The target was a DUF4258 domain-containing protein from Alphaproteobacteria, possibly one domain of a longer chain. Its site combined a helical stretch rich in hydrophobic side chains with neighboring loops carrying charged residues.

Target sequence: MKPIVFAPQAPFKIAQRRLWSTWVERCVRQPDWIENDPTDPTVERRFAVIPEHDARVLRVAVRETEREFFVISAFFDRGARKRHAAKHL

Starting nanobody: QVQLVESGGGLVQAGDSLRLSCAASGRTDGIVMMGWFRQAPGKERERVASIVWSDRGKDYADSVKGRFTISRDNAKRTLYLQMNTLKPEDTAVYYCAAEGITLREYWGQGTQVTVSS

Predicted structure:
Amino acid sequence: MKPIVFAPQAPFKIAQRRLWSTWVERCVRQPDWIENDPTDPTVERRFAVIPEHDARVLRVAVRETEREFFVISAFFDRGARKRHAAKHL
Amino acid sequence: QVQLVESGGGLVQAGDSLRLSCAASGRTDGIVMMGWFRQAPGKERERVASIVWSDRGKDYADSVKGRFTISRDNAKRTLYLQMNTLKPEDTAVYYCAAEGITLREYWGQGTQVTVSS
């Protein structure tokens, strides 16, 4: 499997945001849906519902290369479910 | 590299209190967050509470706020969950979990809590 790479301070940022790293990995590898980043064509926003956290939607911004997934940001996105549903009515 | 062992589960009546303990051993100096999850039969595992290593970033599921308190004893390398005013809905296997600085997750084997009405 292609490795997932984080910045050196990522474990502290992940903990501060109440994220477990396996949730971030799940979102990167098995997203429920993907959007292109509107400002950077090399970046995708990957989304996954996290059942363990009240079924909230985790958003992970990732840059994929041939060698790795580089995680840029991760957080729970309160509006993601509604935005996704609106696009697929 | 990190072993987590839960204890303190059991059978109690609604309204009772229990305190769960999670003893951490091995290379525990790299832990950045610990927490409790629970899973009832036929249900998905759910977050109960978490605490950032500095004891400042406590987090609780809405269903347990005001009843459960997460804490830790750094000297003993032990995580606690004080569960007050227990309800039958709290019946589950409770798991201790830790997030390491290397982004590895460690899990205990769980302890059963059963709350009868």

Residues are numbered sequentially along each chain, without an antibody numbering scheme. All structures and changes in binding were predicted by computation, and none was checked by measurement.

At the start, the nanobody's Met33, Phe37, Ala97, Glu99 and Glu105 surrounded target Trp20. Its CDR3 loop also covered target Phe6, Pro11, Phe12 and Ile14, while CDR2 lay beside target Arg18. Framework Arg47 hydrogen-bonded to target Glu52 and His53 and formed a salt bridge with Asp54.

## Design 1

K58T/L103M changed CDR2 Lys58, which grazed target Arg18, and CDR3 Leu103, which packed against target Phe6, Pro11, Ile14 and Ser21. The design was expected to be a much stronger binder and became the current lead. Met103 kept those partners and the backbone hydrogen bond to Ser21, while Thr58 stayed peripheral. Flexible methionine may have fitted the patch better, or removing lysine may have eased repulsion from Arg18.

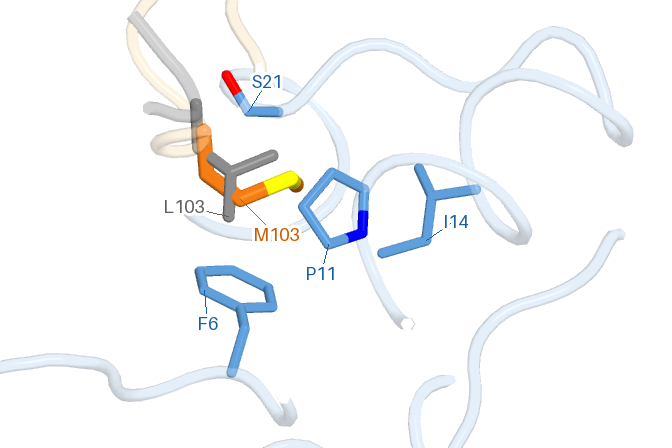
L103M beside target Phe6, Pro11, Ile14 and Ser21, with the old side chain in gray, the new one in orange and target residues in blue. The close-ups each come from a single predicted structure, whose polar contacts are dashed; the description keeps to bonds found in a majority of the models.

## Design 2

T58W/D59N altered CDR2, where Thr58 brushed target Arg18 and Asp59 rested against it. The pair was computed to be highly unfavorable. Both new residues kept similar contacts, but binder Met33 lost target Ala15. Removing a negative charge near arginine, or adding bulk that found no partner, could have been responsible.

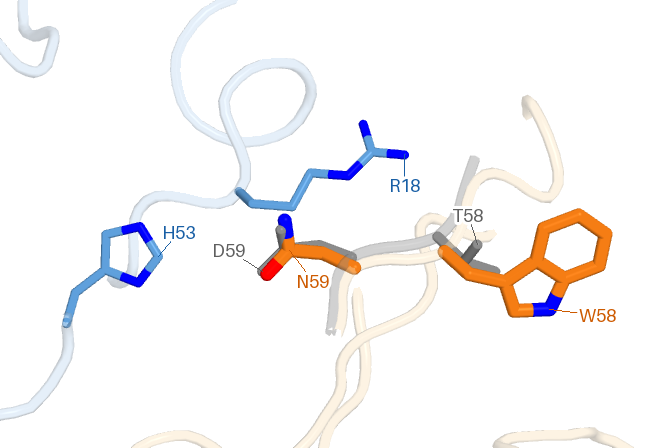
T58W/D59N with target Arg18 and His53.

## Design 3

In S50N/E105A, the CDR2 serine had lightly touched target Arg18 and Trp20. The CDR3 glutamate had packed on target Trp20 and Thr22 and hydrogen-bonded to the Ser21 and Thr22 backbone and the Thr22 side chain. A weaker binder was expected. Asn50 packed against Arg18, but Ala105 made none of those hydrogen bonds, a plausible cause since alanine has no polar side chain. The binder's Arg47 salt bridge and Met33 contact with target Ala15 also disappeared.

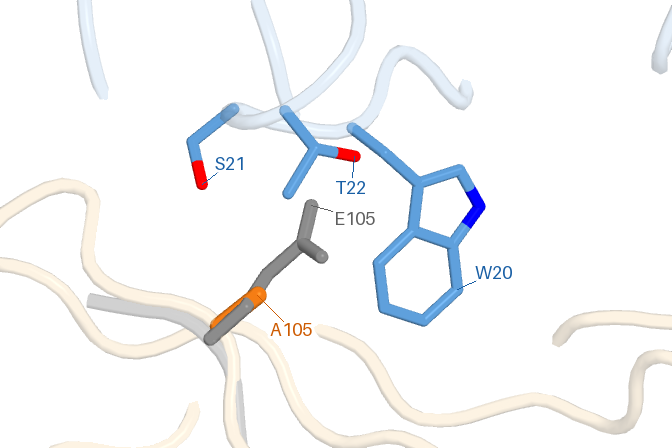
E105A with target Trp20, Ser21 and Thr22.

## Design 4

A97M lengthened a CDR3 residue that sat against target Trp20. This single mutation was computed to be very unfavorable. The nanobody could no longer be placed reliably on the target, suggesting that there was little spare room beside the tryptophan ring.

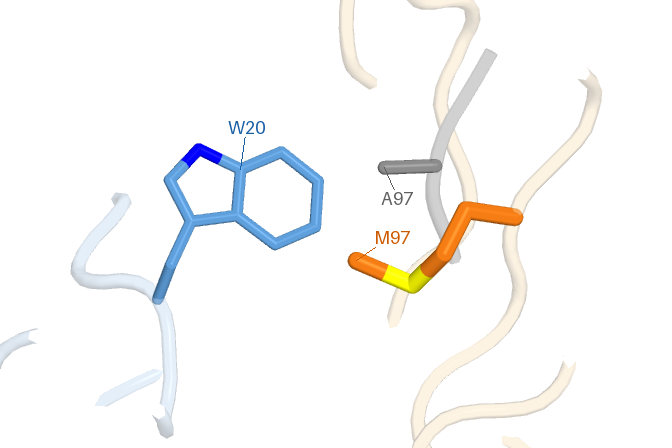
A97M with target Trp20.

## Design 5

I101P/R104L replaced CDR3 Ile101, which lay on target Pro11 and Phe12, and Arg104, which skimmed target Ser21. The result was expected to be a weaker binder than the current lead. Pro101 had no stable contact, and Leu104 remained marginal. Binder Met103 also lost target Pro11 and Ile14, and Met33 lost Ala15. Proline's restricted backbone may have bent the loop away from the hydrophobic patch.

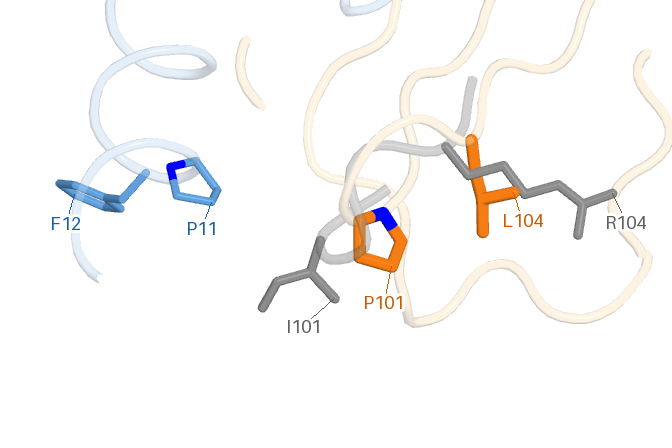
I101P/R104L with target Pro11 and Phe12.

## Design 6

V52I/G57S enlarged CDR2 Val52, which packed against target Arg18, and Gly57, which only just reached it. The mutations were computed to be favorable and were carried forward into the current lead. Ile52 now spanned target Ala15 and Arg18, and Ser57 hydrogen-bonded to Arg18 through both backbone and side chain. Either the extra methyl group or the new polar contacts could have supplied the gain.

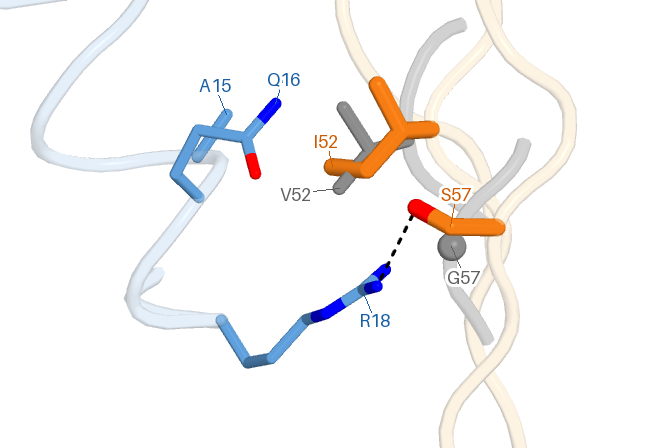
V52I/G57S with target Ala15, Gln16 and Arg18.

## Design 7

S50W/I101L paired a mutation at CDR2 Ser50, on the fringe of target Arg18 and Trp20, with one at CDR3 Ile101, against target Pro11 and Phe12. This design was expected to be a far weaker binder. No dependable model of the complex emerged. Tryptophan may have fitted poorly, although leucine's different branching could also have disturbed CDR3.

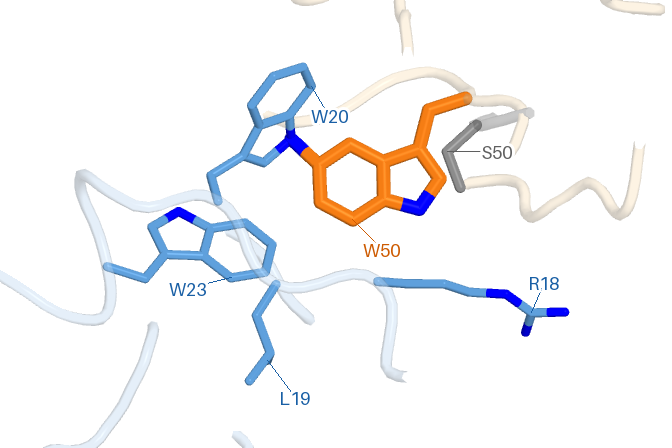
S50W with target Arg18, Leu19, Trp20 and Trp23.

## Design 8

G35S/S50A changed small binder residues that both lightly touched target Trp20, with Ser50 also near Arg18. The combination was computed to be strongly unfavorable. The binding arrangement was again uncertain, leaving no contacts to interpret. A side chain at CDR1 position 35 might have crowded Trp20, or the Ser50 hydroxyl might have been missed.

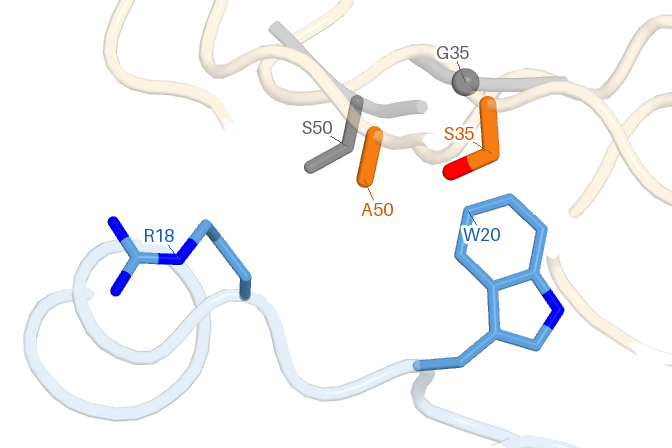
G35S/S50A with target Arg18 and Trp20.

## Design 9

D55Y put an aromatic ring in place of CDR2 Asp55, which grazed target Gln16. A much weaker binder was expected. Tyr55 was just as peripheral, yet binder Met33 and Ile52 lost target Ala15, and Ile101 lost Pro11. The local contacts did not explain these wider losses.

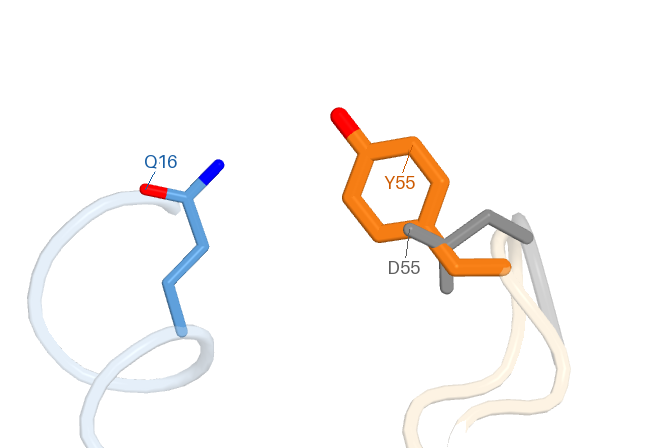
D55Y with target Gln16.

## Design 10

S57F/D59E changed the CDR2 serine that hydrogen-bonded to target Arg18 and the aspartate that packed against it. Together they were computed to be very unfavorable. Phe57 leaned on Arg18 without hydrogen bonds, and Glu59 scarcely reached Arg18 or target His53. The nanobody shifted, trading several framework contacts and pulling Met33 off target Ala15. Arg18 seemed better suited by the short polar pair, since keeping the negative charge was not enough.

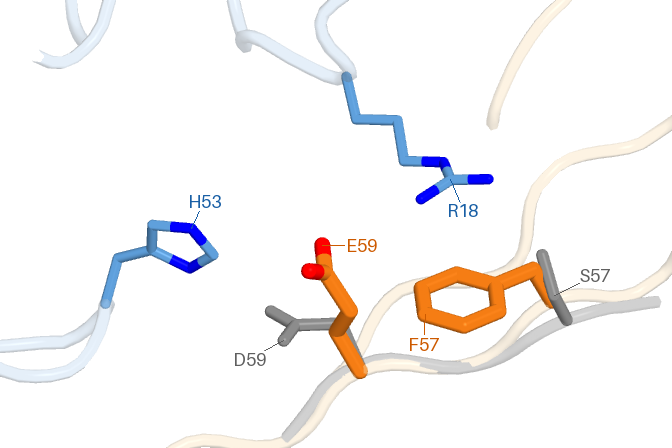
S57F/D59E with target Arg18 and His53, the old binder laid onto the new pose.

## Design 11

M33K/E105F replaced CDR1 Met33, then against target Ala15, Arg18 and Trp20, and CDR3 Glu105, the hydrogen-bond partner of target Ser21 and Thr22. The design was expected to be a substantially weaker binder. Lys33 kept Trp20 and bonded to the target Leu19 backbone, while Phe105 offered packing alone. Binder Ile52 and Ser57 lost their hold on Arg18. A positive charge near that arginine and the missing glutamate bonds were both plausible causes.

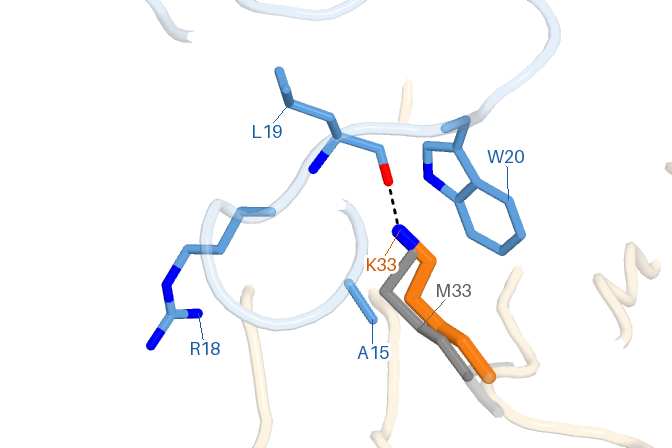
M33K with target Ala15, Arg18, Leu19 and Trp20.

## Design 12

E99L removed a CDR3 glutamate that packed on target Trp20 and Ser21 and hydrogen-bonded to the serine's backbone and side chain. It was expected to give a stronger binder, and the design became the current lead. Leu99 gave up those bonds but stayed on Trp20, and binder Glu105 now bonded to the Ser21 side chain. Binder Val32 gained target Pro11 as Ile101 lost it, and Met103 reached target Ala10. Leucine probably suited these nonpolar surroundings because it avoided the cost of shielding a charge from water.

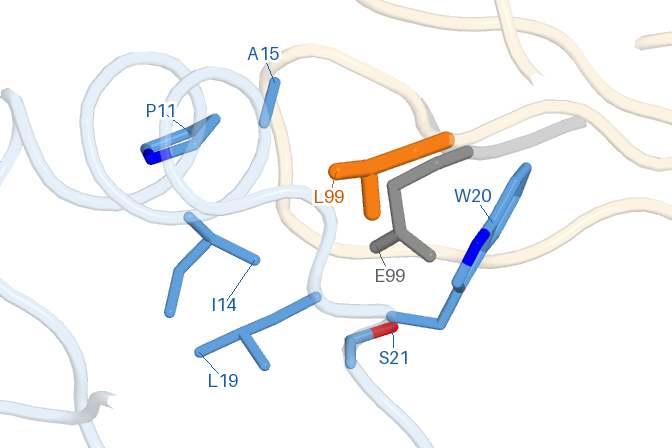
E99L with target Pro11, Ile14, Ala15, Leu19, Trp20 and Ser21.

## Design 13

D55Y/E105D combined the tyrosine substitution at CDR2 Asp55, near target Gln16, with a shortening of CDR3 Glu105, which bonded to target Ser21 and Thr22. The pair was computed to be roughly neutral and was not kept. Asp105 preserved the hydrogen bonds and added a backbone bond to Ser21, while binder Leu99 reached target Ala15. Tyr55 stayed marginal. Its earlier penalty may have been offset or may have depended on the rest of the sequence.

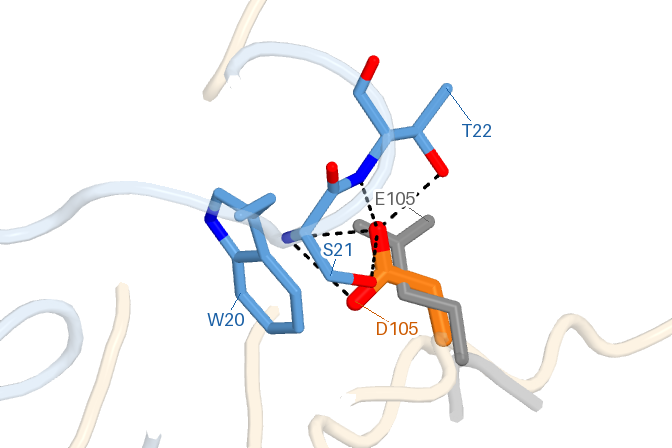
E105D with target Trp20, Ser21 and Thr22.

## Design 14

G100P/E105N changed CDR3 Gly100, which brushed target Pro11, and Glu105, with its bonds to target Ser21 and Thr22. The mutations were computed to be unfavorable. Pro100 made no lasting contact, and Asn105 bonded to Ser21 but not Thr22. Packing along the helix was reshuffled, with binder Val32 leaving target Pro11 and Phe12 for Ala15. A stiffer loop or the loss of the carboxylate could have accounted for the decline.

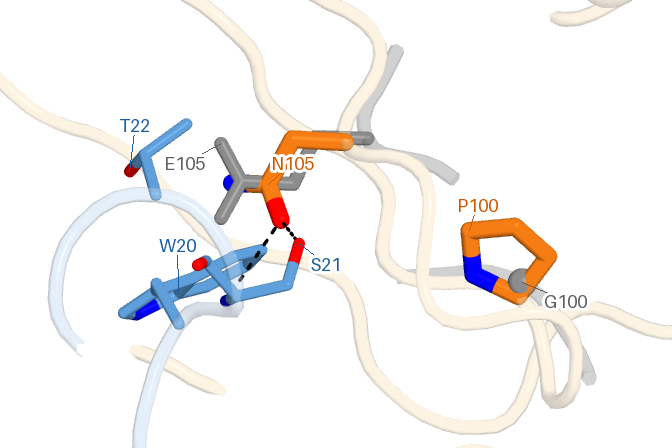
G100P/E105N with target Trp20, Ser21 and Thr22.

## Design 15

D55S/T58V altered CDR2 residues that only skimmed target Gln16 and Arg18, respectively. The design was expected to bind about as well as the current lead, which was retained. Ser55 had no consistent contact, Val58 stayed at the edge, and binder Arg47 came near the like-charged target Arg56. These rim positions apparently tolerated small replacements.

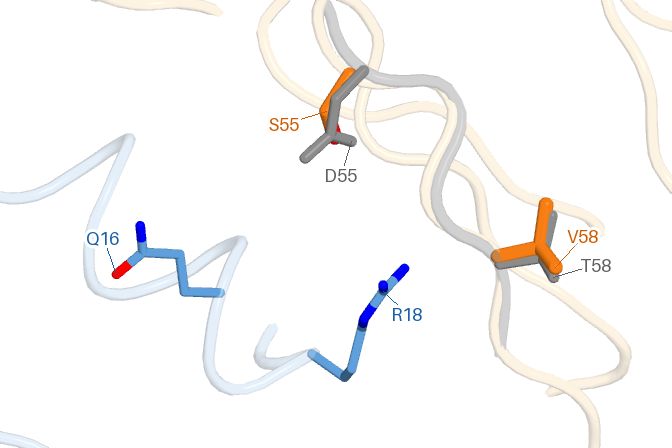
D55S/T58V with target Gln16 and Arg18.

## Design 16

S50Y replaced CDR2 Ser50, which in the current lead hydrogen-bonded to target Arg18. It was computed to be neither favorable nor unfavorable and was set aside. Tyr50 packed against target Arg18, Trp20, Trp23 and His53 and hydrogen-bonded to His53. However, binder Arg47 lost its own bond to His53 and approached target Arg56, while Ile52 and the Ser57 backbone left Arg18. Gains and losses seemed to cancel, and the large ring showed that size alone could not explain Design 7.

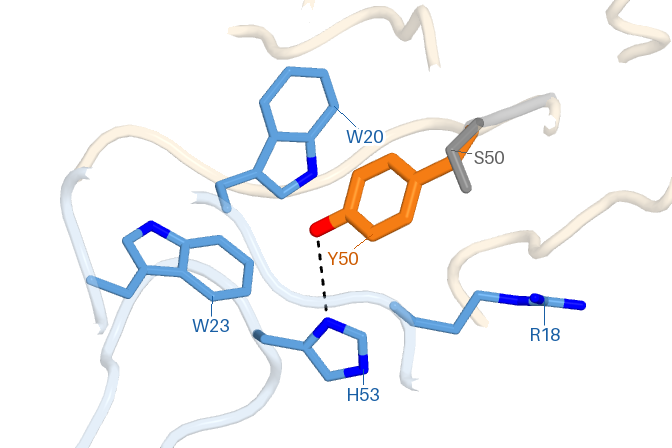
S50Y with target Arg18, Trp20, Trp23 and His53.

## Design 17

W53S/E105D trimmed CDR2 Trp53, which had no stable target contact, and CDR3 Glu105, which bonded to target Ser21 and Thr22. Essentially no change in binding was expected, so the current lead stood. Ser53 also stayed clear of the target, and Asp105 again maintained the hydrogen bonds, suggesting that either acidic side chain could serve.

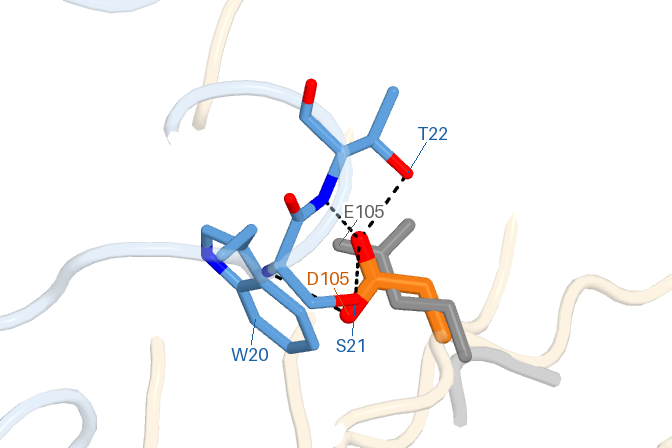
E105D with target Trp20, Ser21 and Thr22.

## What the predictions favored

Design 12 was the best overall, carrying V52I/G57S/K58T/E99L/L103M. It had a confidently modelled interface and was expected to be a much stronger binder than the starting nanobody.

Final sequence: QVQLVESGGGLVQAGDSLRLSCAASGRTDGIVMMGWFRQAPGKERERVASIIWSDRSTDYADSVKGRFTISRDNAKRTLYLQMNTLKPEDTAVYYCAALGITMREYWGQGTQVTVSS

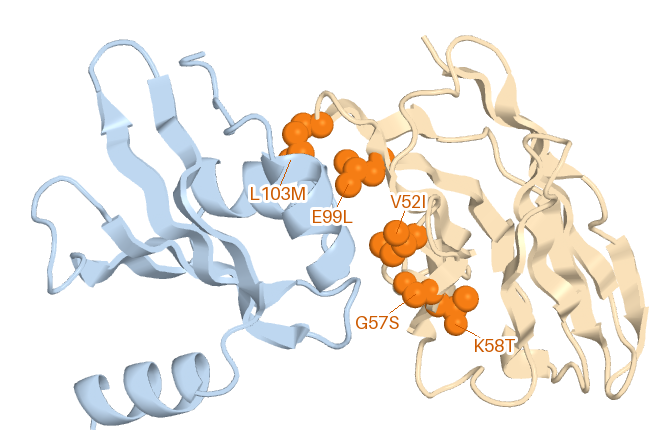
The final complex, with the target in pale blue, the binder in pale orange and side chains that differ from the start as orange spheres.

The predictions favored a close, largely nonpolar fit around target Trp20, made by binder Met33, Phe37, a small Ala97 and Leu99. Binder Val32, Ile101 and Met103 extended that hydrophobic cover over target Phe6, Ala10, Pro11, Phe12 and Ile14.

Polar groups were favored beside this core. Target Ser21 and Thr22 were best served by a carboxylate at binder position 105. Target Arg18 was held by the binder's short polar Ser50, Ser57 and Asp59, with Ile52 packing alongside. Binder Arg47 anchored the target loop from Glu52 to Asp54, though it was never mutated.

The clearest mutation to avoid was a long side chain at binder position 97, and tyrosine at 55 was an inconsistent risk. Evidence from paired mutations also argued against proline at 100 or 101, lysine at 33, serine at 35, aromatic bulk at 57 or 58, and removal of the negative charge at 59 or 105.